# Side-Chain Changes in a Nanobody Against WhiG

The target is the bacterial RNA polymerase sigma factor WhiG: MTEHISEEELWNRFGSKNDASAREDLILKYMGLVKYVVDRLSMKPPSTIEYNDLCSCGIIGLVSAVDRFDPSLGNKFQTYAICRIRGEILDESKRMGWVPRPLYKKNIEIEQVFASLQAQLGRPAEEEEVAEAMSIELEELQKAIADYSRASLASLYDVVGGQGENEEVYLIDLLGDPDSKIAESVEQDEIEHLVATEIDALPDQEKKVVALYYKENLTLKEIGVLLRVTESRVSQIHAKAMLRIRGRLRTLLE

The starting binder is a nanobody: QVQLQESGGGLVQPGGSLRLSCAASGFGNPLIIFSWVRQAPGEGREWVSSIEPLIGLTFYAKSVKGRFTIARDNVKNTLYLLMDSLKSDDTAVYYCAKRNILLGSGFPSWGQGTQVTVSS

The predicted pose of the binder on its target:
Amino acid sequence: MTEHISEEELWNRFGSKNDASAREDLILKYMGLVKYVVDRLSMKPPSTIEYNDLCSCGIIGLVSAVDRFDPSLGNKFQTYAICRIRGEILDESKRMGWVPRPLYKKNIEIEQVFASLQAQLGRPAEEEEVAEAMSIELEELQKAIADYSRASLASLYDVVGGQGENEEVYLIDLLGDPDSKIAESVEQDEIEHLVATEIDALPDQEKKVVALYYKENLTLKEIGVLLRVTESRVSQIHAKAMLRIRGRLRTLLE
Amino acid sequence: QVQLQESGGGLVQPGGSLRLSCAASGFGNPLIIFSWVRQAPGEGREWVSSIEPLIGLTFYAKSVKGRFTIARDNVKNTLYLLMDSLKSDDTAVYYCAKRNILLGSGFPSWGQGTQVTVSS
């Protein structure tokens, strides 16, 4: 009484008749492979990546494996599917620099609140003011800023480009909007000036950290020694600086 | 310390496509703007495209907009120029360049260049 339909029959129905019910049954049959792969990842994601986010990436890989597998080639589906699931998780991690979509959206929100408050106040906003505007506890905001600092900042906008190549992946910032009226109205020479202006508008300690890190190429630890603060504090100052700059640029260039 | 090395140039027919690559350092620094610049024989250097990494904006000269795409890959430390619908006017040596905004009035660092030839 356990099973009415063999795996071979499901593959036949999907393969020859494109049976949507058979497709769904195959995906459900192998859903456990997603958890198997996620539990055995050899790399540790940042603390901002939830287990369920990894599983969601893995499910995309499983669905692709079901849709692309050719049972007539004699390979075992389980082996093929594990490779597809792991590959999808790895590809997504490279695309996002281990910053899942929910965290990316939260980072954008934080950036926008910093920029909005700065416009209202005529000065850089304090963390307490941002937390109040977002209706969250200060501790929650500080954790989000720390998580932002741990994610690779450059990888949020990484692009792997190749026209007509399906295995290459764009980051969301490649779609950096060709329809944006603000982007078209700002020439390349002007963007350098805008960025320099926003750096000059940073609070003094944030400006120092940015200069020491990106101009003088000091490590966060070395900056901490120089400024007599912890490396963790330097990381937080750096993260706030980047959030302010990015938030202002998004606002000014929209 | 700064290495910019272009590749992927070659001979192509009008209407063809090429992908230029530039191996570069500085991709972890969002205050470095990367650009493609070209120089046709007997001409000055002409800006082609730039990408700024803070929010991912891309910019193009009018002569190439809609045909060329700038991209970068921080994992491979590579800047790309995807060129479609190539015309004889696109024949030039293509250079990648970078500029650290914090260094102020300094000139950008330049690569060695790669030749693109669009033959009729």

The site is mostly helical. WhiG offers a nonpolar surface that includes Ile191, Val195, Ile199, Tyr214, Ile245 and Leu249, alongside polar residues such as Gln188, Glu192 and Arg246. All three nanobody binding loops (CDR1, CDR2 and CDR3) reach it, as does part of the framework.

Numbering is sequential along each chain and follows no antibody scheme. Every structure and binding effect described here is a computational prediction, not a measurement.

## Round 1: Asn29 to Glu, Arg99 to Asn

Changing Asn29 to Glu and Arg99 to Asn is predicted to render the binder far less potent. In the starting design, CDR1's Asn29 hydrogen-bonds to the backbone of target Tyr214, and CDR3's Arg99 forms a salt bridge with target Glu192. The variant cannot be placed reliably. Losing either polar link could matter, but their effects are not separated. The starting design remains the running best.

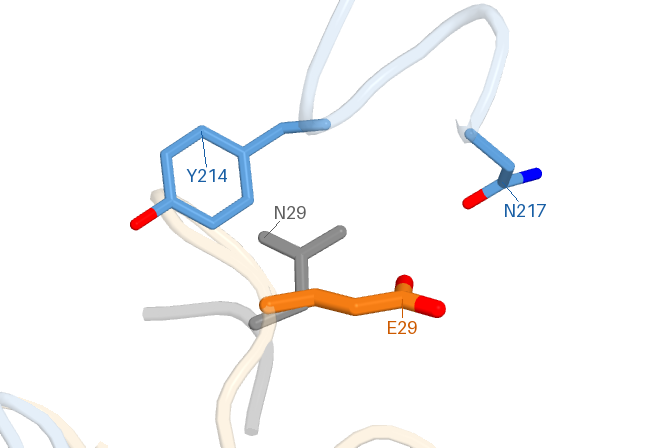
Asn29 to Glu is overlaid on the earlier pose, with the old side chain gray, the new one orange, and target Tyr214 and Asn217 blue. Here and below, any dashes link polar atoms that lie close in one sampled model; the discussion ignores those that don't recur across predictions.

## Round 2: Leu54 to Gln, Leu102 to Met

Leu54 to Gln with Leu102 to Met is likely detrimental to binding, relative to the running best. CDR2's Leu54 rests against target Val195, Ile245, Arg246 and Leu249, while CDR3's Leu102 meets target Ile199, Val210, Tyr214 and Lys215. The new contacts are uncertain. A polar amide may suit the greasy surroundings of position 54 poorly, though the methionine could also contribute. Neither change is kept.

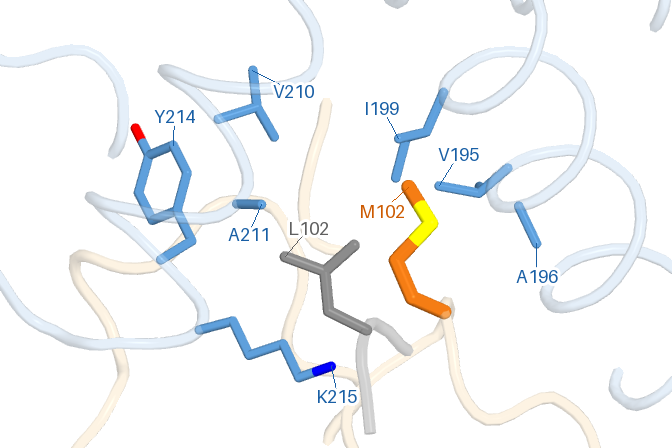
Leu102 to Met is superimposed on the earlier pose near target Ile199, Val210, Tyr214 and Lys215.

## Round 3: Leu31 to Phe, Pro108 to Ala

Leu31 to Phe with Pro108 to Ala is predicted to favor complex formation strongly. In CDR1, Leu31 touches target Ile199 and Tyr214. Phenylalanine keeps both and adds Val195, Val210, Met242 and Ile245. The binder shifts, bringing its Pro30 against target Met242.

The larger ring plausibly fills nonpolar space that leucine leaves open. Position 108 in CDR3 makes no lasting target contact with either side chain, although an indirect effect cannot be excluded. Both changes enter the running best.

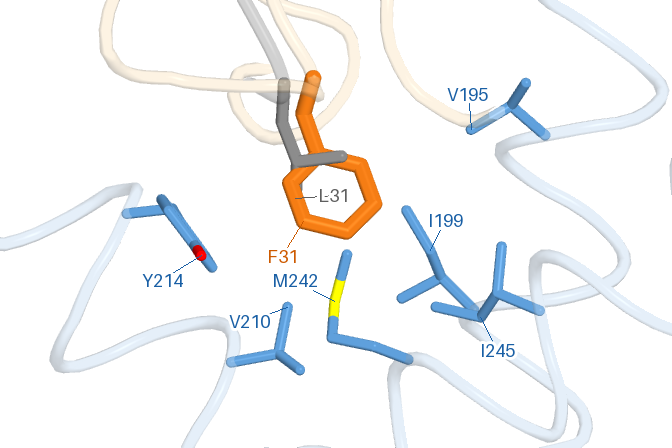
Leu31 to Phe is shown among target Val195, Ile199, Val210, Tyr214, Met242 and Ile245.

## Round 4: Leu54 to Tyr

Leu54 to Tyr, when placed in the running best, shifts predicted binding very unfavorably. Leucine nestles among target Val195, Ile245 and Leu249, and its backbone hydrogen-bonds to target Arg246. No dependable arrangement emerges for tyrosine, whose long, hydroxyl-tipped ring may not fit this space. Leu54 stays.

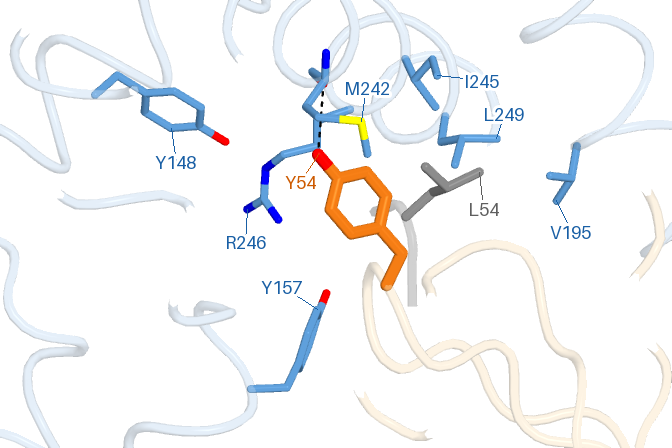
Leu54 to Tyr appears with target Val195, Ile245, Arg246 and Leu249.

## Round 5: Gly56 to Pro

In silico, the Gly56 to Pro variant's affinity declines sharply relative to the running best. This CDR2 glycine only grazes target Lys181, and the variant's placement is unresolved, so contacts do not explain the result. Proline may forbid a backbone shape that glycine allows. Gly56 is retained.

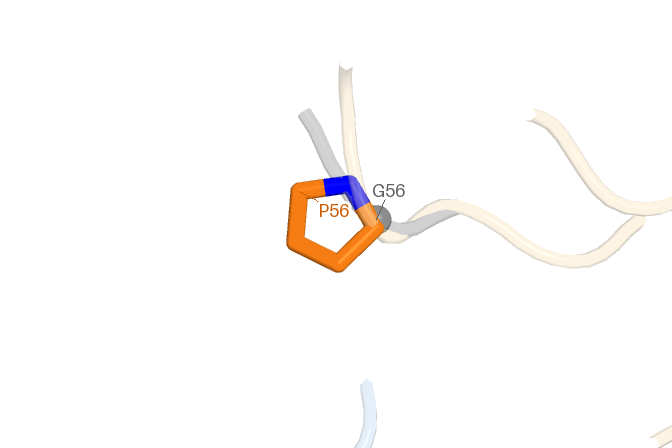
Gly56 to Pro is overlaid on the earlier pose, with no target residue near enough to draw.

## Round 6: Leu54 to Thr, Phe59 to Leu

With Leu54 to Thr and Phe59 to Leu, predicted binding goes down steeply. Leu54 occupies its nonpolar niche, while Phe59, also in CDR2, covers target Ala183, Val186 and Ile191. Both replacements are smaller and might leave gaps, but the modelled complex is too uncertain to show this. The pair is set aside.

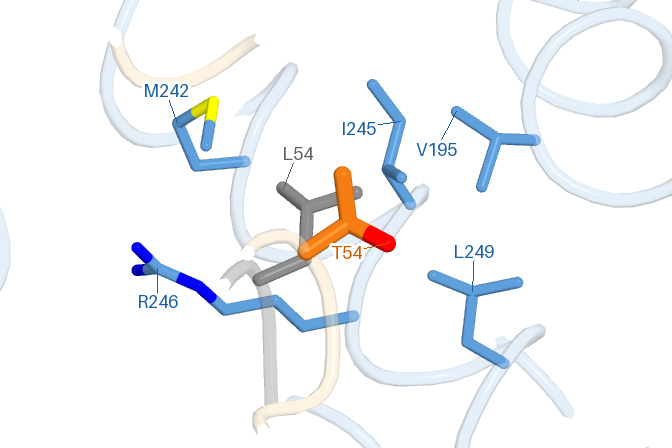
Leu54 to Thr is laid over the earlier pose beside target Val195, Ile245, Arg246 and Leu249.

## Round 7: Glu52 to Leu

Glu52 to Leu is predicted to render the binder more potent. The CDR2 glutamate lies against target Ile191, which leucine only brushes. The benefit may therefore come from removing a charge beside a nonpolar surface, or from the accompanying repositioning of the binder.

Binder Ile33 now meets target Gln188, binder Leu57 reaches target Ile191, and framework Arg72 forms a salt bridge with target Asp173. In exchange, binder Pro30, Phe31 and Phe59 lose touch with target Met242, Ile245 and Val186, respectively. Leu52 joins the running best.

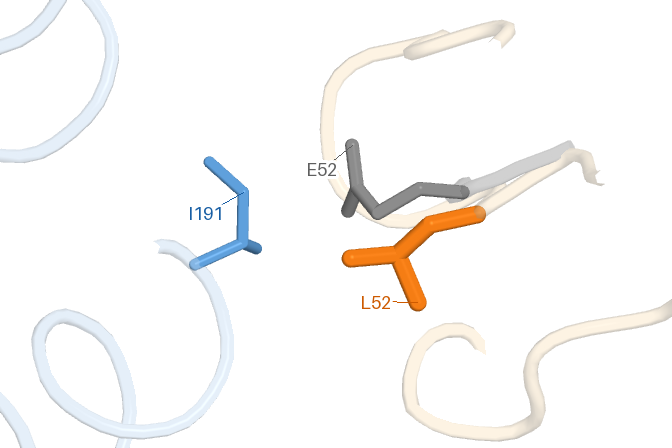
Glu52 to Leu is shown beside target Ile191, with the old binder laid onto the new pose.

## Round 8: Leu52 to Asp

Leu52 to Asp is expected to be highly detrimental to binding, relative to the running best. It returns an acid to the position bordering target Ile191. Aspartate's contacts cannot be assigned, but the outcome agrees with round 7 in suggesting that negative charge is unwelcome here. Leu52 stays.

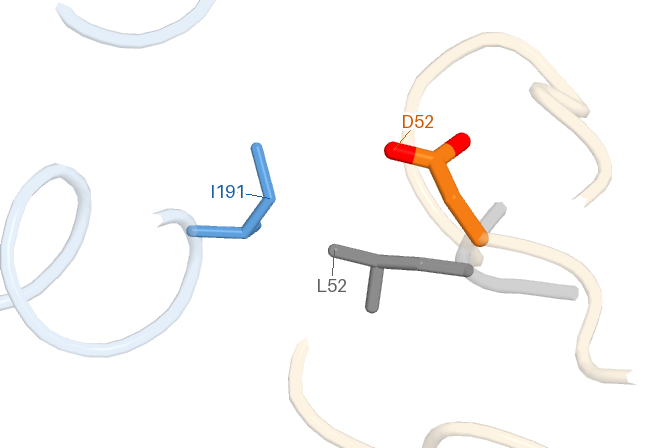
Leu52 to Asp is superimposed on the earlier pose next to target Ile191.

## Round 9: Ile33 to Val, Ile101 to Ala

Ile33 to Val with Ile101 to Ala is predicted to disfavor complex formation strongly. In CDR1, valine gives up target Gln188 and merely skims Ile191 and Glu192. In CDR3, alanine keeps target Val195 but loses Glu192.

The binder moves and gains some packing elsewhere, yet its Ser50 loses a hydrogen bond to target Gln188 and its Leu57 leaves target Ile191. Trimming both side chains probably loosens the fit, and neither change is kept.

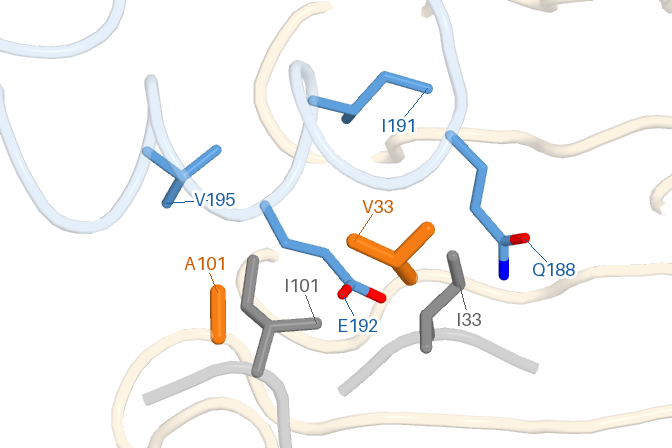
Ile33 to Val and Ile101 to Ala appear with target Gln188, Ile191, Glu192 and Val195.

## Round 10: Leu52 to Phe, Leu57 to Met

Leu52 to Phe and Leu57 to Met, placed together in the running best, shift computed binding unfavorably. Phenylalanine presses against target Ile191 and Val195, more fully than leucine, while methionine retains target Ile191 but loses Ile182.

As the binder resettles, its Ile33 gains target Glu192. However, binder Leu54 loses its backbone hydrogen bond to target Arg246, and binder Ile55 parts from target Arg246 and Arg250. These losses may outweigh the added packing. Both leucines stay.

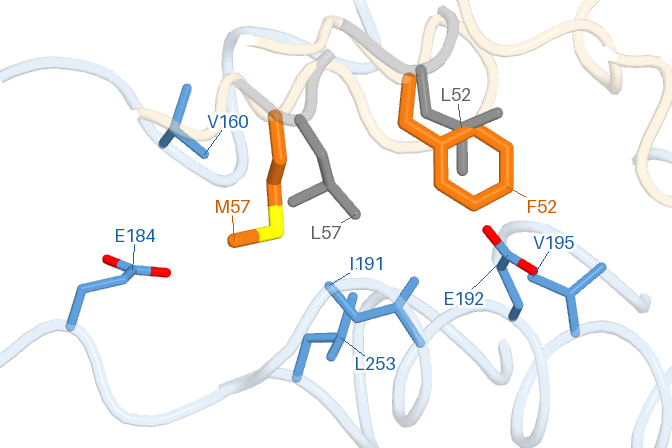
Leu52 to Phe and Leu57 to Met are shown near target Ile191, Val195 and Leu253, with the old binder laid onto the new pose.

## Round 11: Pro30 to Trp, Ser50 to Asn

In silico, the variant with Pro30 to Trp and Ser50 to Asn has much lower affinity than the running best. CDR1's Pro30 leans on target Tyr214, and CDR2's Ser50 hydrogen-bonds to target Gln188. Either larger replacement could crowd the interface, though no trustworthy geometry is available to check. Both are dropped.

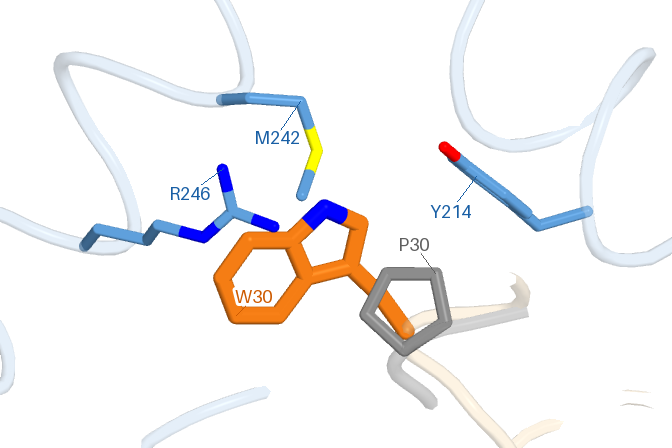
Pro30 to Trp is overlaid on the earlier pose near target Tyr214, Met242 and Arg246.

## Round 12: Ile55 to Leu

With Ile55 to Leu, modelled binding goes far down. The CDR2 isoleucine lies along target Arg246, Leu249 and Arg250, whereas leucine contacts Val195 instead. In the altered pose, CDR1 gains some packing, but binder Ile33 leaves target Gln188 and binder Leu54 loses target Ile245 and Leu249. Since the side chains are isomers, branching appears to matter here beyond hydrophobicity. Ile55 stays.

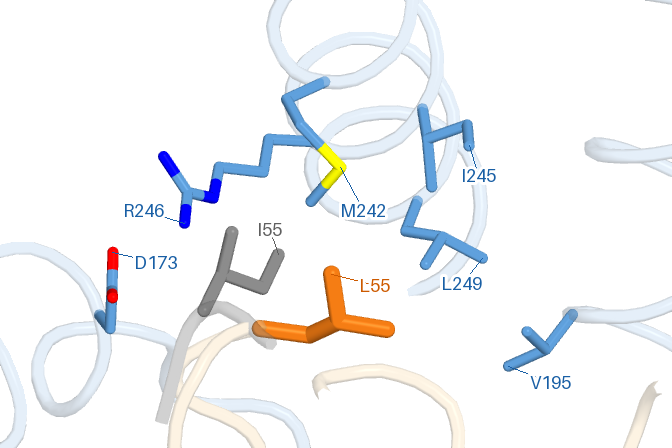
Ile55 to Leu is shown with target Val195, Arg246 and Leu249, the old binder laid onto the new pose.

## Round 13: Leu54 to Glu, Ile55 to Met

Leu54 to Glu with Ile55 to Met is predicted to render the binder far less potent. The original residues both touch target Leu249, while their replacements have no well-defined position on the target. A charge in a nonpolar niche and the loss of isoleucine's branch are both plausible costs. The running best is unchanged.

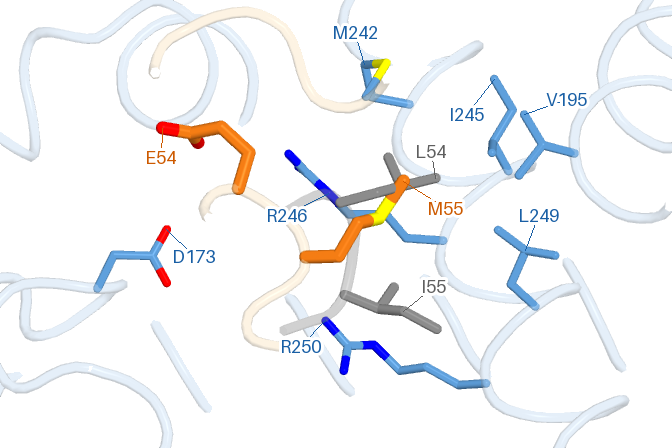
Leu54 to Glu and Ile55 to Met are overlaid on the earlier pose near target Val195, Ile245, Arg246, Leu249 and Arg250.

## Round 14: Pro30 to Met, Ile33 to Gln

Pro30 to Met with Ile33 to Gln is expected to be very detrimental to binding, relative to the running best. Pro30 and Ile33 contact target Tyr214 and Gln188, respectively. More flexible side chains may hold CDR1 less firmly, though where they would sit is unclear. Neither is carried forward.

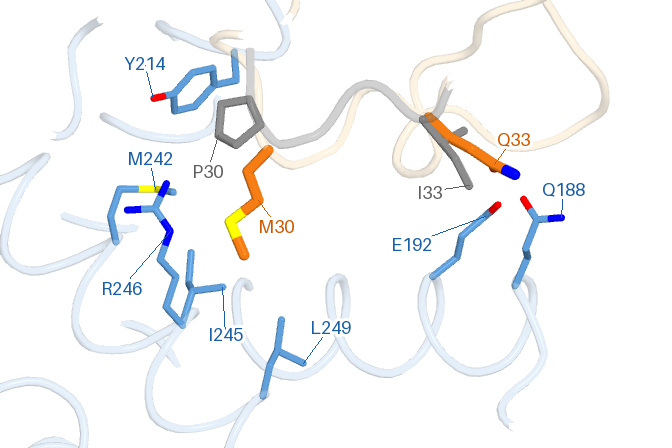
Pro30 to Met and Ile33 to Gln are superimposed on the earlier pose near target Gln188, Glu192, Tyr214 and Met242.

## The final design and what WhiG wants

The overall best comes from round 7 and carries Leu31 to Phe, Glu52 to Leu and Pro108 to Ala: QVQLQESGGGLVQPGGSLRLSCAASGFGNPFIIFSWVRQAPGEGREWVSSILPLIGLTFYAKSVKGRFTIARDNVKNTLYLLMDSLKSDDTAVYYCAKRNILLGSGFASWGQGTQVTVSS

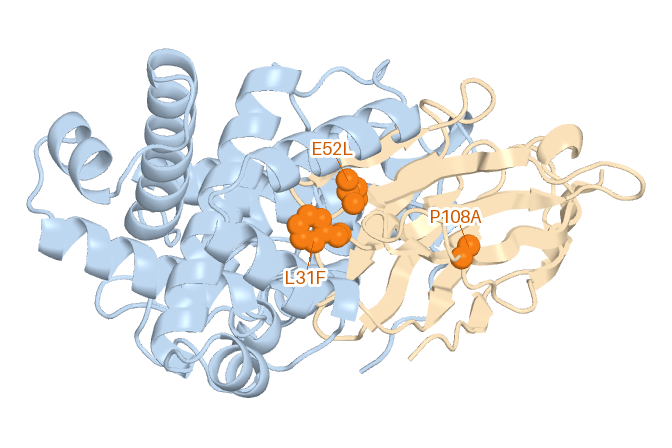
The whole final complex shows the target in pale blue, the binder in pale orange, and the side chains that differ from the start as orange spheres.

This design is predicted to bind far better than the start, with moderate confidence in its modelled interface.

The predictions favor a closely fitted hydrophobic center. On the binder, this means an aromatic ring at 31 against target Ile199, Val210 and Tyr214, leucine at 54 among target Val195, Ile245 and Leu249, and isoleucine at 55 beside target Arg246 and Arg250. They also favor nonpolar leucine at 52 and glycine at 56. Support for keeping binder Pro30, Ile33, Leu57, Phe59, Ile101 and Leu102 comes only from paired changes.

Polar links complete the modelled interface. Binder Lys65, Arg72 and Arg99 pair with target Glu184, Asp173 and Glu192, respectively, while binder Ser50 and Asn100 hydrogen-bond to target Gln188 and the Tyr214 backbone.

The predictions argue against an acid at binder position 52, tyrosine at 54, leucine at 55 and proline at 56. Less directly, they also discourage other polar residues at 54 and shortening positions 33 and 101 together.